# Designing a minibinder for an anti-sigma factor antagonist

The target, an anti-sigma factor antagonist from an Oscillospiraceae bacterium (possibly one domain of it): MKMQKDVTFSENEKTLIAYIKCDIDHHTARRMREKIDSELFLKKPQLLIIDFSDVGFMDSSGLGLILGRVERATALRASVRVVGLSPTLMKLVRLAGIERVPNLSVSK

The starting binder, 90 residues long: PEEEEEEEEREERKKRRGRRVMQILENNDDEIIEEAEERVRRFFRRYLRRRRRFPRNEDDYEEIFEKLFAKLLRILIRIKKRRREEEEEQ

Predicted structure:
Amino acid sequence: MKMQKDVTFSENEKTLIAYIKCDIDHHTARRMREKIDSELFLKKPQLLIIDFSDVGFMDSSGLGLILGRVERATALRASVRVVGLSPTLMKLVRLAGIERVPNLSVSK
Amino acid sequence: PEEEEEEEEREERKKRRGRRVMQILENNDDEIIEEAEERVRRFFRRYLRRRRRFPRNEDDYEEIFEKLFAKLLRILIRIKKRRREEEEEQ
Repeated sequence: MKMQKDVTFSENEKTLIAYIKCDIDHHTARRMREKIDSELFLKKPQLLIIDFSDVGFMDSSGLGLILGRVERATALRASVRVVGLSPTLMKLVRLAGIERVPNLSVSK
Repeated sequence: PEEEEEEEEREERKKRRGRRVMQILENNDDEIIEEAEERVRRFFRRYLRRRRRFPRNEDDYEEIFEKLFAKLLRILIRIKKRRREEEEEQ
């Protein structure tokens, strides 16, 4: 039985897309941030898109994952967009206030 | 080994709280969430302003958002209890 990957990537010109493939807790978030940061460093995109379409659940680690990626991308001169949030996850992101953070856009 | 077990128990508590938050957000209409939002954001903004130091790493962000989850739960539970009492009076 193969382990399911927690994040996969695609690249389109100057855009890097990270597709989150499992629920987010402390353990999966750590692996995701390591892989995303590595890709950011290697590819140096202008835009990082984090796609949450396959994410049904996240705890506080998921909010930290997003904000930490914004800081990392900003340091590498990239912006961040979060897409694919379920209605429930969108409510959580709004309540956390992170959609107002500079260099981050949040869309459906 | 003891430190690993304590860390794992702490992370399980965070995960359980997260599941409870998600269930409440999923099962409540936007009016209840909007009522909670203003209070949570005010608390959270004041909390961030009063921190000793800026967040430096992922663990700091997790701690901050765990405090937000805890506050959000208390507020949502209170709002739901008030609304249920109002429905029973009607």

The target's site includes a loop around Phe57, helical stretches at Ser60–Glu71 and Thr88–Arg100, and nearby His26 and Arg33. Three binder helices face it.

All structures and binding effects here are computed, not measured. Each step alters the baseline, the best design so far.

## Step 1: E58D/E62T

On binder helix 3, Glu58 touches target Arg33 and salt-bridges Arg69, while Glu62 hydrogen-bonds to target His26 and Ser61. Is the E58D/E62T variant a stronger or weaker binder than the baseline?

Prediction: Stronger, and it becomes the baseline. Asp58 pairs with both arginines, and Thr62 trades the hydrogen bonds for contact with target Ser60. Shorter side chains may fit better here, though neither change is isolated.

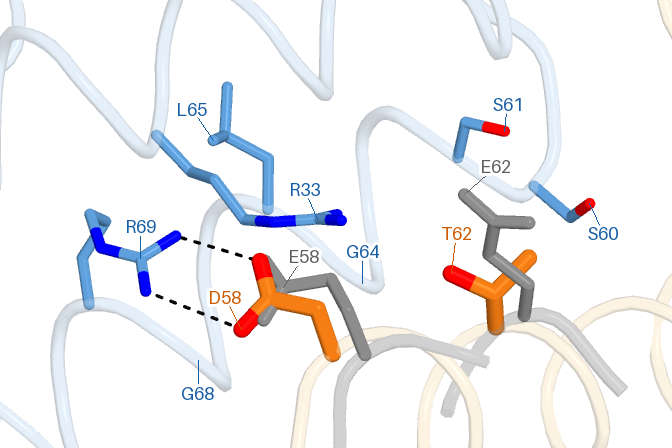
E58D/E62T near target Arg33, Ser60 and Arg69, with old side chains gray, new ones orange and target residues blue. In every panel, a dashed line is a polar contact in that particular model; the text follows the consensus of the predictions, so the two can differ.

## Step 2: F65E

Phe65, on binder helix 3, rests against target Ser60, Leu63, Leu67, Ala96 and Ile98. Would swapping in F65E upgrade binding?

Prediction: No, a large downgrade. Glu65 reaches only target Leu63 and Gly64, and binder Tyr61 and Thr62 lose contacts. A charge probably suits this greasy patch poorly.

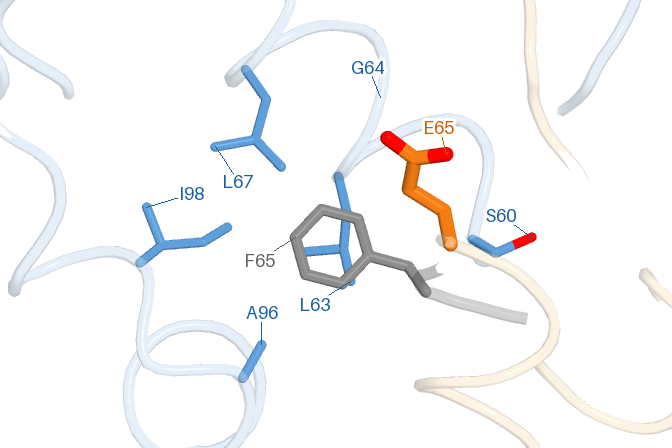
F65E among target Leu63, Leu67, Ala96 and Ile98.

## Step 3: E31P

Glu31, early in binder helix 2, makes no lasting target contact. Does E31P weaken or strengthen the association?

Prediction: Neither. Pro31 also stays clear of the target, and helices often tolerate proline near their start.

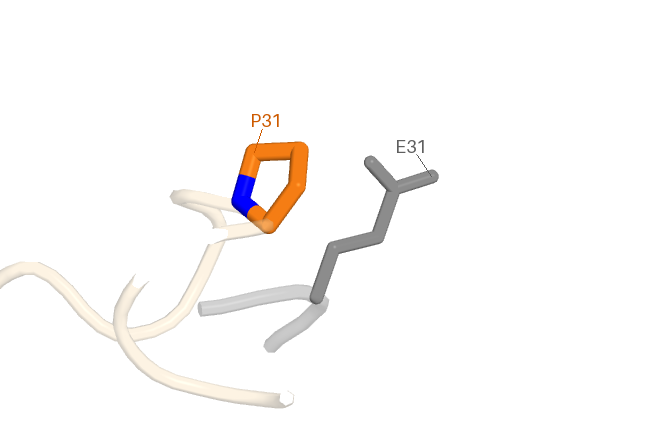
E31P, with no target residue close enough to draw.

## Step 4: D58M/Y61S

Binder Asp58 pairs with target Arg33 and Arg69, and binder Tyr61 lies against target Leu67 and Gly68. Does the design bind better with D58M/Y61S?

Prediction: No, much worse. Met58 has no stable contact, and Ser61 only grazes target Gly64. Losing the salt bridges, the ring's coverage or both could be responsible.

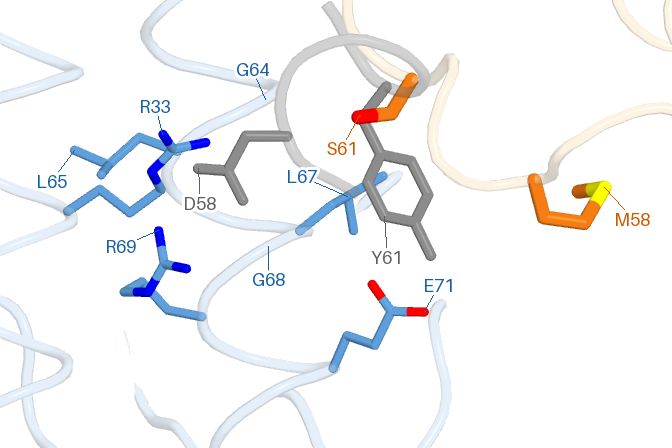
D58M/Y61S near target Arg33, Leu67, Gly68 and Arg69.

## Step 5: E37Y/N57R

Glu37, on binder helix 2, salt-bridges target Arg94 and touches Leu95. Binder loop residue Asn57 has no regular contact. Is E37Y/N57R a stronger or weaker binder?

Prediction: Much weaker. Tyr37 touches target Arg94 and Leu95 and hydrogen-bonds to Arg100, while Arg57 stays uninvolved. Removing an acid and adding a base may be unfavorable against these arginine-rich surfaces, but binder Glu34 takes over the salt bridge, so the cause is unclear.

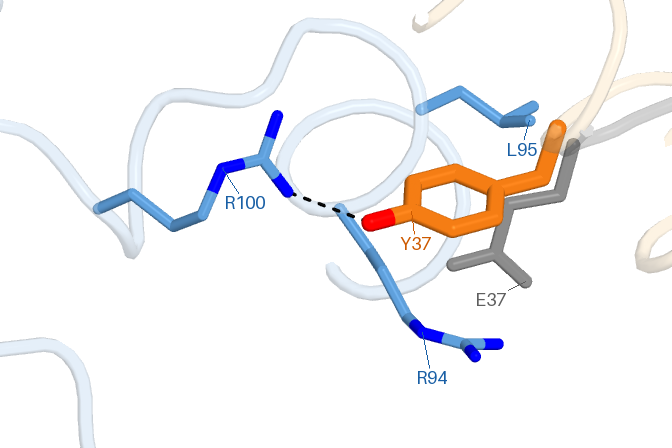
E37Y beside target Arg94, Leu95 and Arg100.

## Step 6: N28V

Asn28, in the loop after binder helix 1, brushes target Lys91. Would N28V be an upgrade?

Prediction: Yes, and it is carried forward. Val28 gains a backbone hydrogen bond to Lys91, and binder Ile33 reaches target Arg94. Valine's side chain cannot hydrogen-bond, so it may help by positioning the loop.

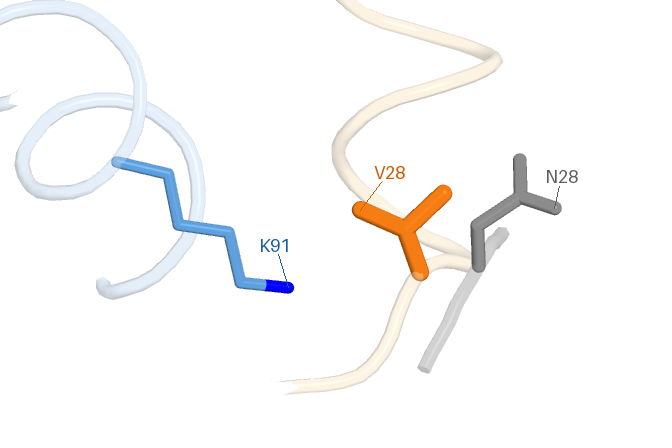
N28V next to target Lys91.

## Step 7: M22L/V40I

Met22, on binder helix 1, contacts target Phe57, Thr88 and Leu89. Val40, on binder helix 2, skims target Leu95. Does M22L/V40I weaken or strengthen the association?

Prediction: It strengthens it, giving a new baseline. Leu22 keeps those contacts and adds target Leu92, while Ile40 remains marginal. Branched leucine may fill this hydrophobic patch better, although Ile40 could also contribute.

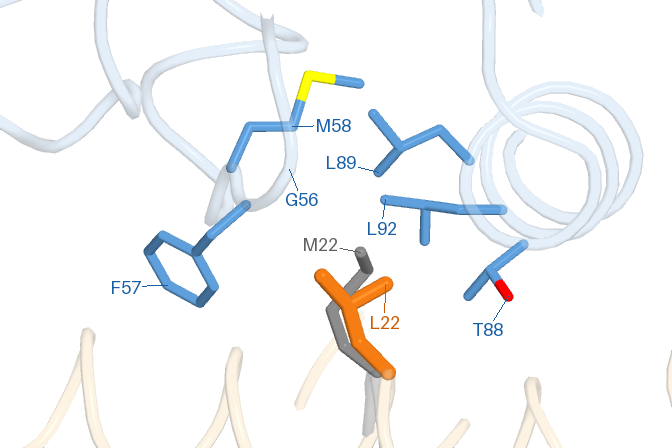
M22L among target Phe57, Thr88, Leu89 and Leu92.

## Step 8: E11D/E37D

Glu11, on binder helix 1, touches target His26. Binder Glu37 contacts target Leu95 and salt-bridges Arg94. Is binding better with E11D/E37D?

Prediction: No, about the same. The shorter acids keep His26 and Leu95 but lose Arg94, suggesting that this salt bridge is dispensable.

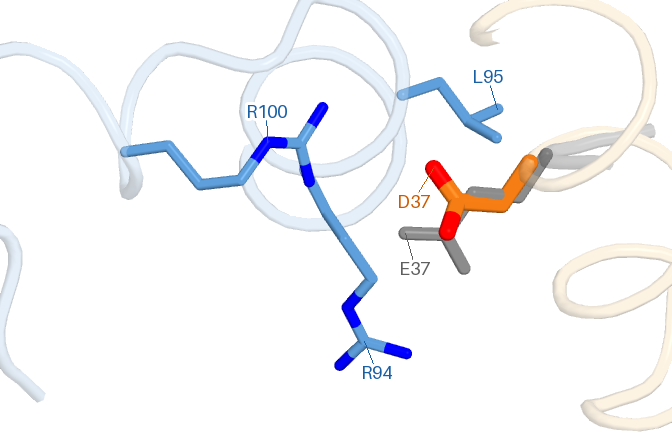
E37D near target Arg94, Leu95 and Arg100.

## Step 9: G18A/Y61R

Gly18, on binder helix 1, grazes target Phe57. Binder Tyr61 covers target Leu67 and Gly68 and hydrogen-bonds to Glu71. Is G18A/Y61R a stronger or weaker binder?

Prediction: Neither; it is equivalent. Ala18 touches target Phe57 and Asp59. Arg61 keeps tyrosine's contacts and salt-bridges Glu71, its long side chain plausibly standing in for the ring.

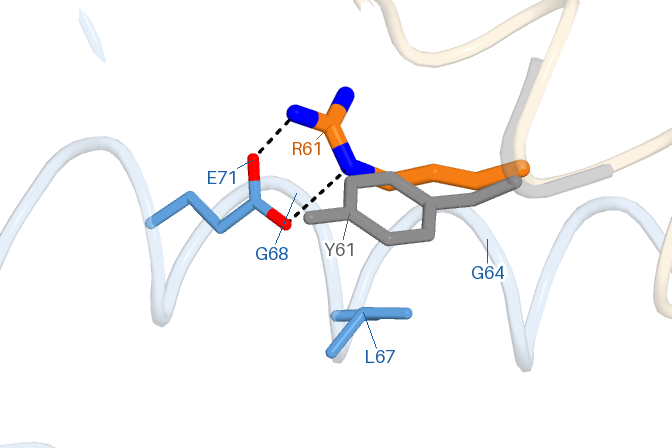
Y61R beside target Leu67, Gly68 and Glu71.

## Step 10: D30E/I33V

On binder helix 2, Asp30 has no persistent contact, while Ile33 meets target Lys91, Arg94 and Leu95. Would D30E/I33V upgrade binding?

Prediction: No, more of a wash. Val33 keeps the same partners, and Glu30 gains a salt bridge to Arg94, perhaps too exposed to water to add much.

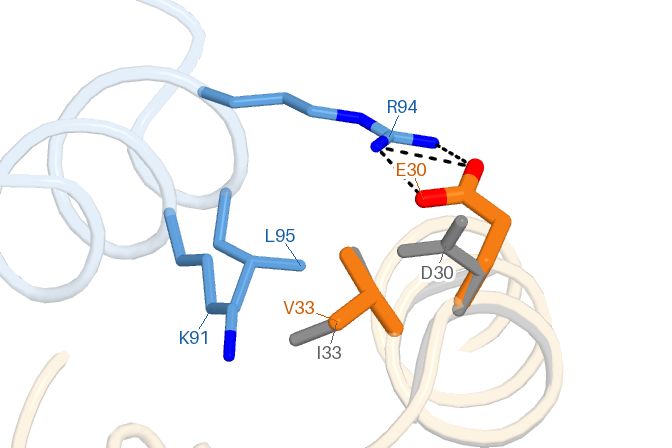
D30E/I33V near target Lys91, Arg94 and Leu95.

## Step 11: I33V/Y61R

Binder Ile33 leans on target Lys91, Arg94 and Leu95, and binder Tyr61 contacts target Leu67, Gly68 and Glu71. Does I33V/Y61R weaken or strengthen the association?

Prediction: Neither. Both replacements retain their partners, with Arg61 again salt-bridging Glu71. Preserving coverage seems sufficient at both positions.

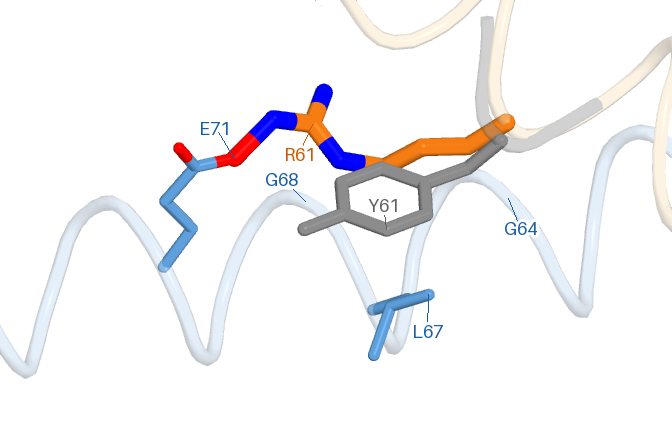
Y61R with target Gly64, Leu67, Gly68 and Glu71.

## Step 12: E11N/K14L

On binder helix 1, Glu11 touches target His26 and Lys14 brushes target Asp59. Does E11N/K14L bind better?

Prediction: No, about the same. Asn11 and Leu14 reproduce those contacts, so neither charge appears essential.

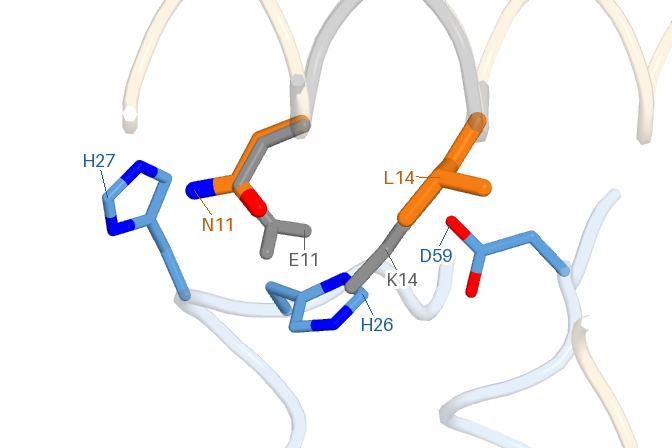
E11N/K14L near target His26, His27 and Asp59.

## Step 13: E26Q/E66S

Glu26, on binder helix 1, touches target Thr88. Glu66, on binder helix 3, hydrogen-bonds to target Ser60. Is E26Q/E66S a stronger or weaker binder?

Prediction: Neither. Gln26 only skims target Thr88 and Lys91, and Ser66 loses the hydrogen bond. These polar contacts probably contribute little.

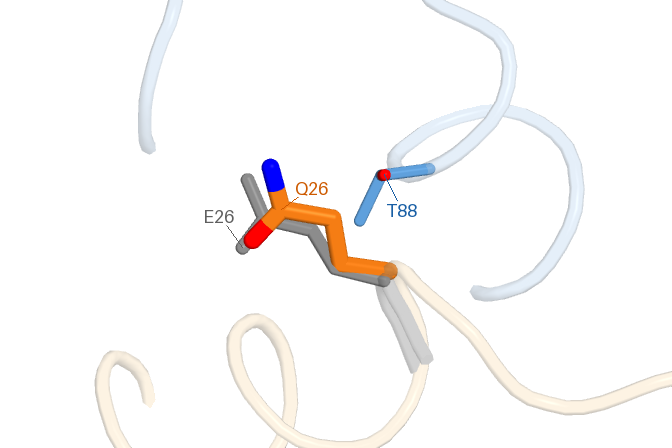
E26Q beside target Thr88.

## Step 14: Y61F/E66A

Binder Tyr61 and Glu66 hydrogen-bond to target Glu71 and Ser60, respectively. Would Y61F/E66A be an upgrade?

Prediction: No, it comes out even. Both bonds disappear, but Phe61 still covers target Leu67 and Gly68. That coverage likely matters more than the hydroxyl.

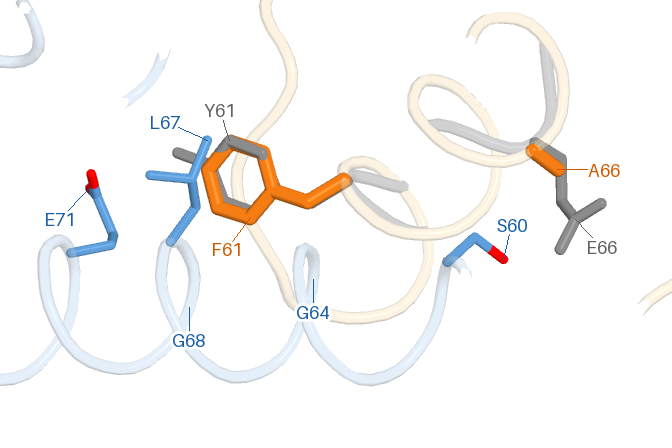
Y61F/E66A near target Ser60, Leu67, Gly68 and Glu71.

## Step 15: D58E

Binder Asp58 touches target Arg33 and salt-bridges Arg69. Does D58E, restoring the original residue, weaken or strengthen the association?

Prediction: Neither. Glu58 pairs with both arginines and touches target Gly64. Either acid seems to serve, suggesting that E62T supplied the gain in step 1, although the baseline has since changed.

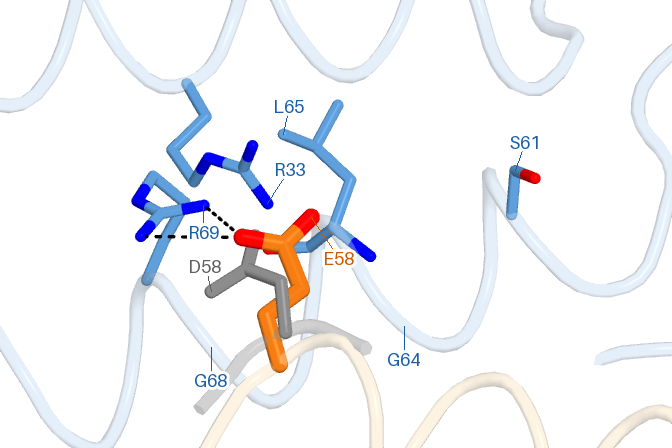
D58E near target Arg33, Gly64 and Arg69.

## Step 16: L25F/A36V

Leu25, on binder helix 1, nestles against target Lys91, Leu92 and Leu95, with a backbone hydrogen bond to Lys91. Ala36, on binder helix 2, grazes Leu95. Is binding better with L25F/A36V?

Prediction: No, far worse. Phe25 keeps every partner and Val36 touches Leu95 more fully, so the contacts do not explain the drop. Crowding from either larger residue is possible.

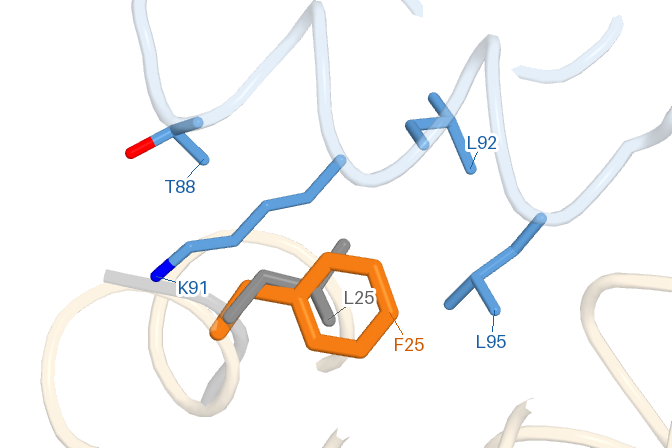
L25F among target Thr88, Lys91, Leu92 and Leu95.

## Step 17: G18W/I33W

Binder Gly18 sits at the edge of target Phe57, and binder Ile33 contacts target Lys91, Arg94 and Leu95. Is G18W/I33W a stronger or weaker binder?

Prediction: Far weaker. Trp18 reaches target Phe57, Asp59, Ser60 and Leu92, but Trp33 loses Arg94, and binder Leu22 and Leu25 lose contacts. Since Ala18 and Val33 are tolerated, one or both bulky rings may be displacing helix 1.

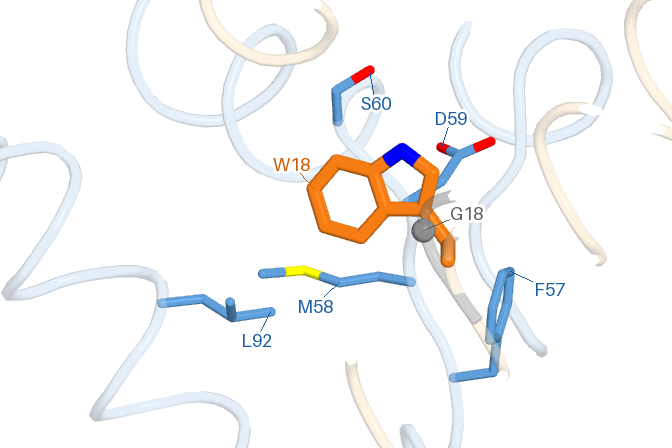
G18W near target Phe57, Asp59, Ser60 and Leu92.

## The final design

The best design comes from step 7 and carries M22L/N28V/V40I/E58D/E62T. It is predicted to bind far better than the start, with a confidently modelled interface.

Its sequence: PEEEEEEEEREERKKRRGRRVLQILENVDDEIIEEAEERIRRFFRRYLRRRRRFPRNDDDYTEIFEKLFAKLLRILIRIKKRRREEEEEQ

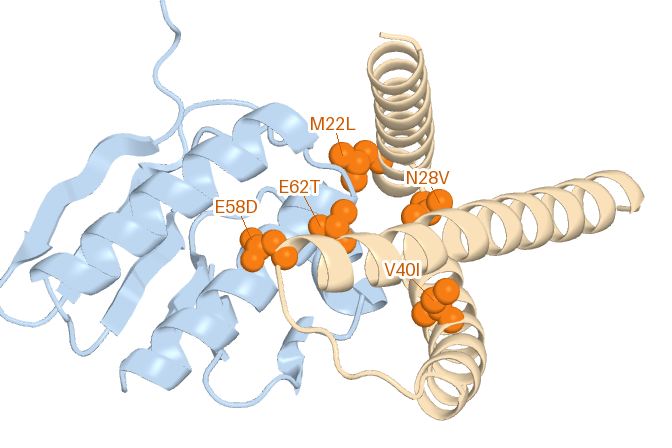
The final complex, with the target pale blue, the binder pale orange and side chains that differ from the start as orange spheres.

## What this target wants

The predictions favor a snug hydrophobic center. Binder Phe65 covers target Leu63, Leu67, Ala96 and Ile98, while binder Leu22 and Leu25 span target Phe57, Leu89, Leu92 and Leu95. Binder Leu68, Phe69 and Leu72 add to this surface, though no step tests them.

Around that center, the favored binder has valine at 28, an acid at 58 facing target Arg33 and Arg69, and threonine at 62. Position 61 accepts tyrosine, phenylalanine or arginine, all long enough to cover target Leu67 and Gly68, and position 33 accepts isoleucine or valine. Binder positions 11, 14, 26, 30, 31 and 66 tolerate the changes tried.

The predictions argue against glutamate at binder position 65 and against added bulk at 25 with 36, or 18 with 33. They also disfavor D58M/Y61S and E37Y/N57R, with blame unresolved within each pair. Extra contacts alone do not ensure better predicted binding.